Nanobody variants against MTBMA_c00490

The target was MTBMA_c00490, an uncharacterized protein from Methanothermobacter marburgensis.

Target sequence, possibly a single domain: MEVFDMKSFLGDEVIVRQSSGYSCGPAALATVLRNLGVHCSEAELAELAGTDESGTTMYGLILAATSKGVSARGVRMEISDLRRNHIAFVRYGDTAHYTVVLSVDDRNITLADPAMGRIRIRRDIFSKIFTGNVLVVEREED

Starting nanobody: EVQLVESGGGVVQPGGSLRLSCAASGSLSDMNILYWYRQAAGIERELIATILSSGIKNYVDSVKGRFTISRDNSENTMYLQMNSLRAEDTGLYYCAAARATEWSSKRYWGQGTLVTVSS

The site comprised a helical surface (E44, E47, L48, M58, Y59, I62, L63 and T66 to K68), a strand from S71 to G74, and nearby loops including G69, V70, R139 and E140. Numbering ran sequentially along each chain, without an antibody scheme, and all mutations were in the binder. Every structure and outcome was computed, and none was measured. Each design was built on and compared with the incumbent, the best design up to that point.

1. S54->N/S105->A was inferior to the start by the score. Binder S54 in CDR2 had no stable contact, while S105 in CDR3 had rested against target T66. The variant could not be placed reliably, so contacts did not explain the loss.

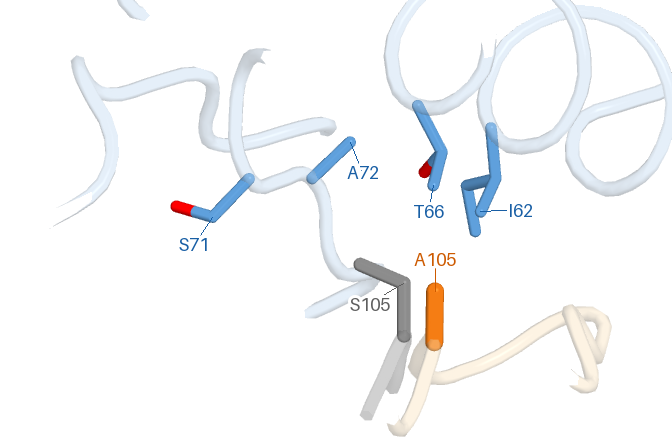
S105->A near target I62, T66, S71 and A72, with the old side chain gray, the new one orange and target residues blue. The close-ups each come from a single predicted structure, whose polar contacts are dashed; some don't hold up in repeat predictions, and the text doesn't count them.

2. L52->Q left predicted affinity about level, and the start remained the incumbent. The CDR2 leucine had packed against target L48 and L63; glutamine instead hydrogen-bonded to target S67 and the L48 backbone. The polar bonds may have offset the lost hydrophobic packing.

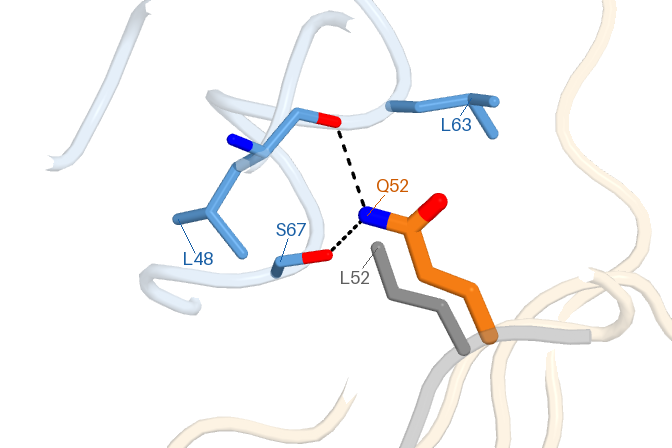
L52->Q with target L48, L63 and S67.

3. I33->V/N58->K raised predicted affinity and became the incumbent. In CDR2, binder residue 58 exchanged a hydrogen bond to target E44 for a salt bridge with E47 and packing against E44 and L48. In CDR1, the smaller valine kept target T66 and S67 but lost L63. Lysine plausibly suited this acidic patch, although neither mutation was tested alone.

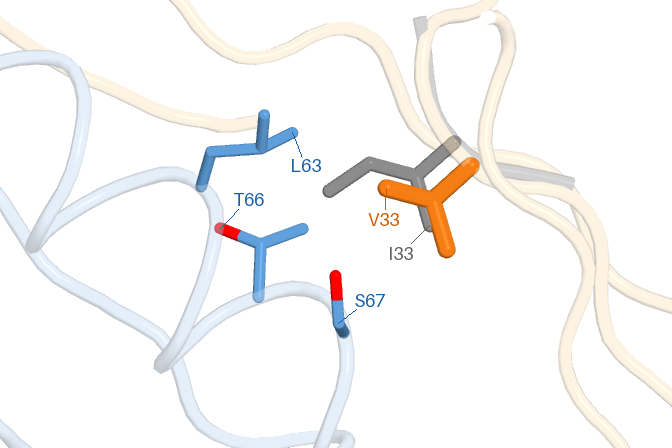
I33->V with target L63, T66 and S67.

4. With T50->L/L52->Q/A100->V, predicted affinity fell. Binder T50 in CDR2 had packed against target S67 and hydrogen-bonded to its backbone; leucine, lacking a hydroxyl, only grazed L48 and S67. Binder Q52 kept just a marginal contact with target L63, while V100 in CDR3 reached beyond target T66 to Y59, I62 and L63. The CDR2 losses may have outweighed that added packing.

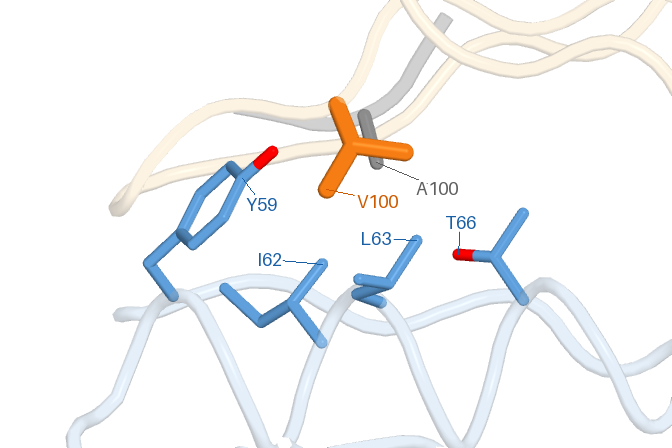
A100->V with target Y59, I62, L63 and T66.

5. A100->V alone was superior by the score and was carried forward. Where alanine had met only target T66, valine again added Y59, I62 and L63, probably filling a hydrophobic space on the helix. Binder S105 also gained a hydrogen bond to the target A72 backbone. This implicated the CDR2 pair in the previous design's decline.

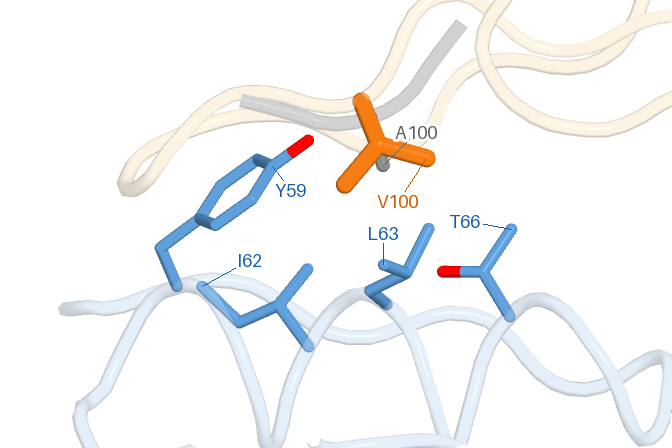
A100->V among target Y59, I62, L63 and T66.

6. L28->I/N32->D/K58->S lowered predicted affinity slightly. In CDR1, residue 28 still had no steady partner, and aspartate preserved the hydrogen bond to target Y59. The short serine at binder 58 lost the salt bridge to target E47 and most contact with E44 and L48. That seemed the likeliest cost, though binder T50 also lost its hold on target S67.

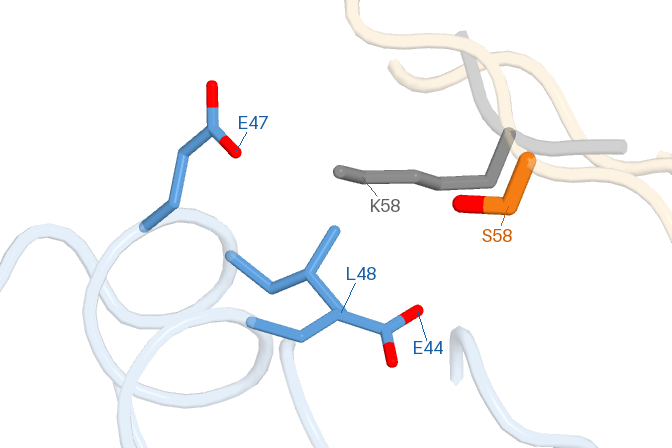
K58->S with target E44, E47 and L48.

7. S54->N/W103->F scored about even with the incumbent and was not kept. Binder residue 54 again formed no lasting contact. In CDR3, tryptophan had lain against target G74, whereas phenylalanine merely brushed I62, R73 and G74, suggesting that the larger ring contributed little.

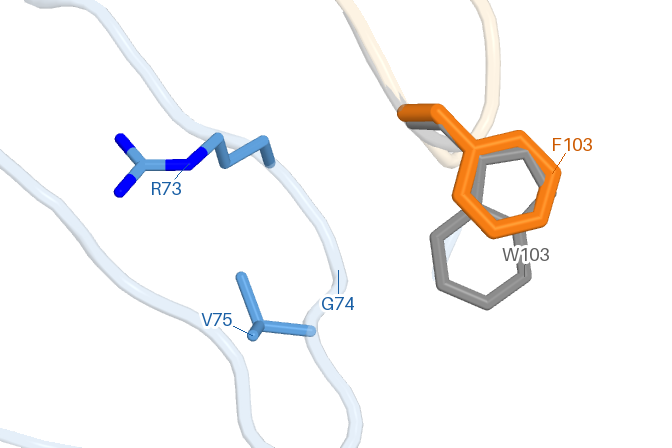
W103->F with target R73, G74 and V75.

8. V33->Y/I56->Y was far inferior by the score. Binder V33 had lightly touched target L63, T66 and S67, and I56 in CDR2 had leaned on target E47. No dependable pose emerged. Tyrosine may have been too bulky at either position, but the two effects could not be separated.

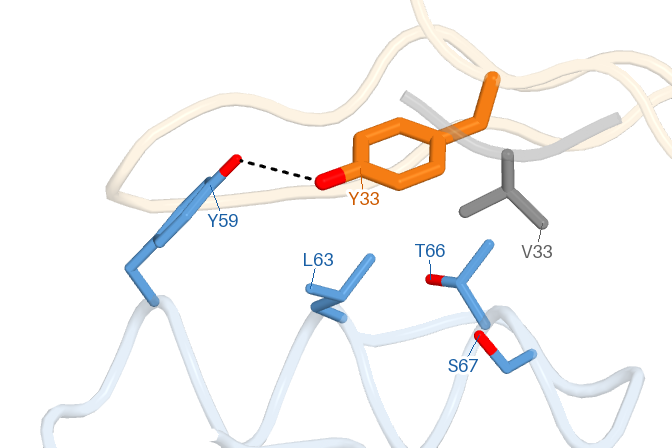
V33->Y with target Y59, L63, T66 and S67.

9. After N32->L/V33->Q/E102->W, predicted affinity fell sharply. Binder N32 had hydrogen-bonded to target Y59, V33 had sat beside the helix, and E102 in CDR3 had contacted target M58 and paired backbones with G74. The variant's placement was uncertain, leaving crowding by the larger residues at 33 and 102 as only a possible cause.

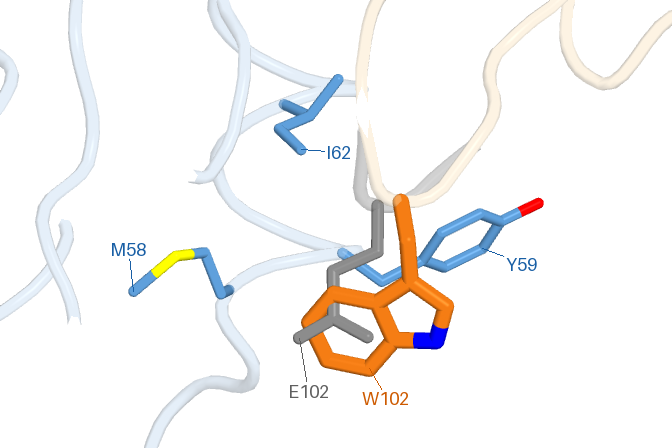
E102->W with target M58, Y59 and I62.

10. Y35->S/L52->W/R107->N produced a large fall in predicted affinity. Binder Y35 in CDR1 had packed against target T66 and bonded to its backbone, and L52 had covered target L48 and L63. In CDR3, R107 had formed a salt bridge with target E140 and a hydrogen bond to the G69 backbone. Shorter side chains, lost charge or tryptophan's bulk could each have mattered, and no reliable pose distinguished them.

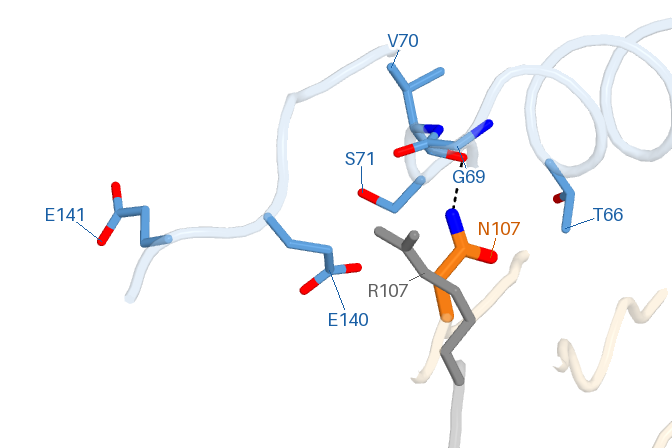
R107->N with target T66, G69, V70, S71, E140 and E141.

11. Y35->N/L52->F ranked far below the incumbent by the score. It replaced the same partners of target T66, L48 and L63 while sparing binder R107, yet also yielded no trustworthy pose. Asparagine may have been too short to reach the target backbone, or an aromatic ring may have fitted poorly at binder 52.

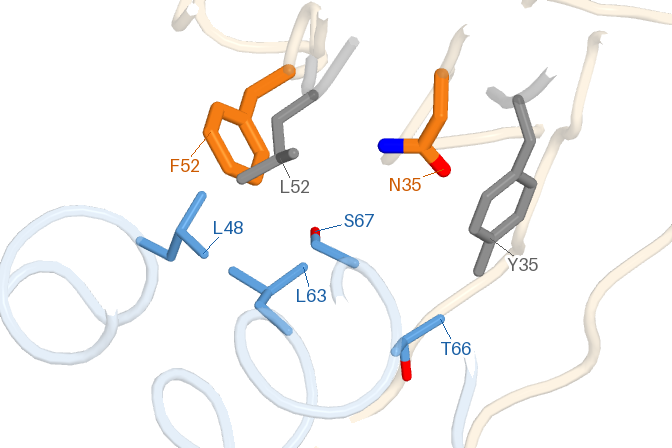
L52->F and Y35->N with target L48, L63, T66 and S67.

12. W103->F/S104->T/S105->A, all in CDR3, was superior by the score and became the incumbent. The backbone hydrogen bond with target G74 passed from binder E102 to F103. Binder T104, like serine, only skimmed target I62, A72 and R73, and A105 kept target T66 but lost the bond to A72. The loop may have settled differently along the strand, but the contacts did not clearly explain the gain. Both F103 and A105 had appeared in discarded designs, so context probably mattered.

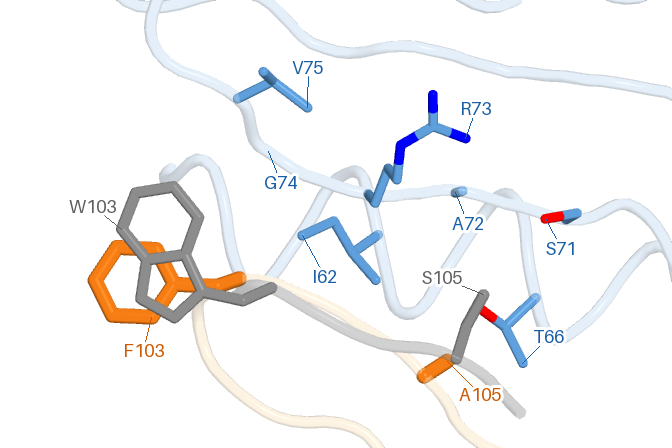
S105->A and W103->F with target I62, T66 and S71 to V75.

13. With L52->A/I56->Y/V100->I, predicted affinity dropped steeply. All three original side chains had provided packing: binder L52 against target L48 and L63, I56 against target E47, and V100 against target Y59, I62, L63 and T66. The new pose was unreliable. A cavity at binder 52 or excess bulk at 56 or 100 was plausible.

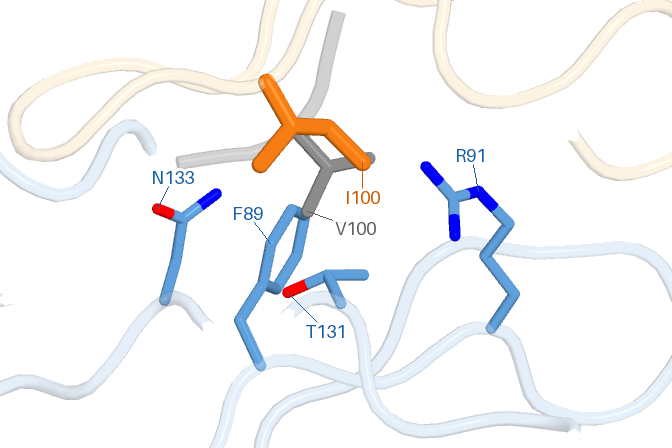
V100->I, with the old binder overlaid on the new pose, near target F89, R91, T131 and N133.

14. N32->P made little difference to the score and was not retained. Proline gave up the hydrogen bond to target Y59 and packed against L63 instead, while binder E102 picked up contact with Y59. That hydrogen bond therefore appeared replaceable.

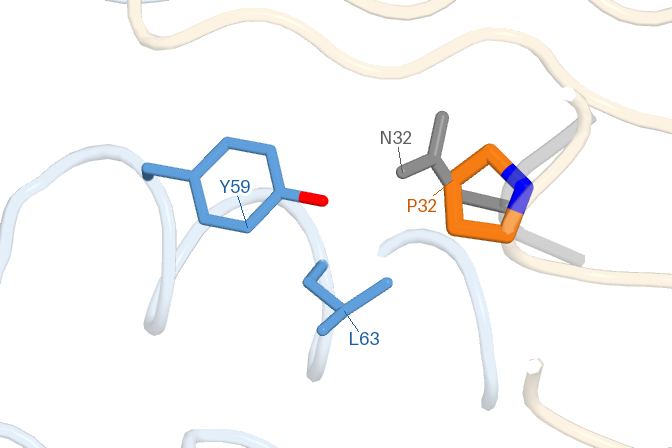
N32->P with target Y59 and L63.

15. With Y35->Q/A105->S, predicted affinity rose, and both mutations were kept. Glutamine gave up tyrosine's packing but hydrogen-bonded to the backbone of target S67 as well as T66. The restored serine kept alanine's packing against target T66 and added hydrogen bonds to T66 and the A72 backbone. These gains apparently outweighed the bonds that binder R107 lost to target G69 and V70, though neither mutation could be credited alone.

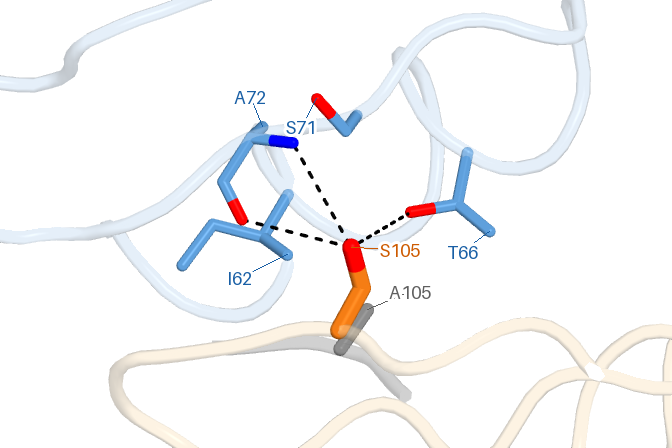
A105->S with target I62, T66, S71 and A72.

16. F103->I/T104->L left predicted affinity essentially unchanged, so the incumbent stood. Binder I103 maintained the backbone bond with target G74, and L104 stayed as peripheral to target I62, A72 and R73 as threonine had been. A contact made through the main chain would explain this tolerance.

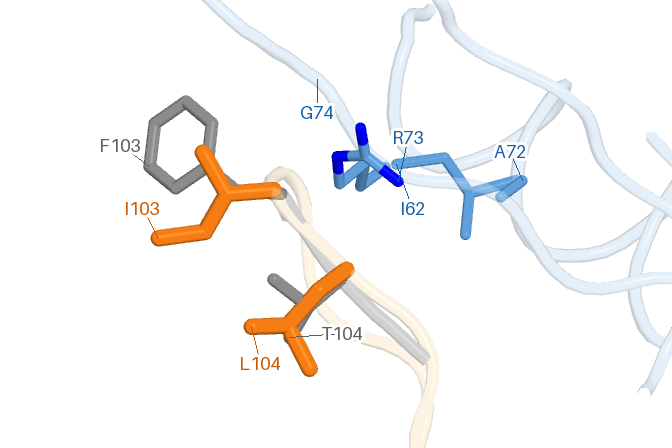
F103->I and T104->L with target I62, A72, R73 and G74.

Design 15 was the best overall, far superior to the start by the score and with a confidently predicted interface. Its net mutations were I33->V/Y35->Q/N58->K/A100->V/W103->F/S104->T.

Final sequence: EVQLVESGGGVVQPGGSLRLSCAASGSLSDMNVLQWYRQAAGIERELIATILSSGIKKYVDSVKGRFTISRDNSENTMYLQMNSLRAEDTGLYYCAAARVTEFTSKRYWGQGTLVTVSS

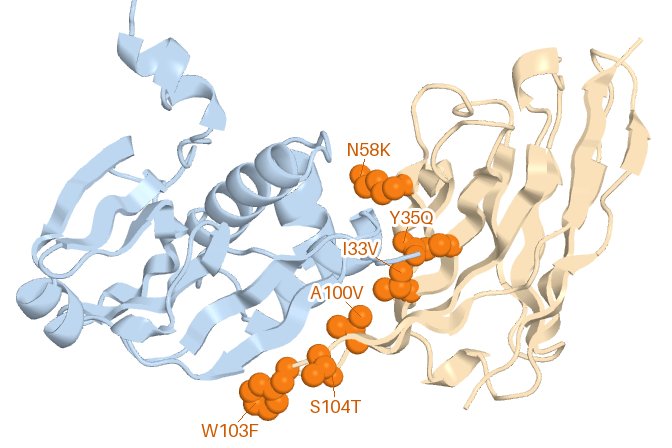
The final complex, with the target pale blue, the binder pale orange and side chains differing from the start as orange spheres.

The predictions favored a binder that met the target's helical surface with moderately sized aliphatic side chains. Binder V100 against target Y59, I62, L63 and T66 was the only gain isolated by a single mutation; V33, L52 and I56 supplied further packing. Around these, the favored designs placed hydrogen-bonding groups, with binder Q35 and T50 at the target's T66 and S67 backbone, and binder S105 between target T66 and A72. Long, positive side chains at binder 58 and 107 paired with target E47 and E140, and framework E44 paired with target R139. Binder 103 held target G74 through its backbone and tolerated substitution, as did 32 and 104. The predictions disfavored combinations with larger residues at binder 33, aromatics at 52 or 56, leucine at 50, or shortened side chains at 35, 52, 107 and, more mildly, 58, although each of these cautions came from designs with several mutations.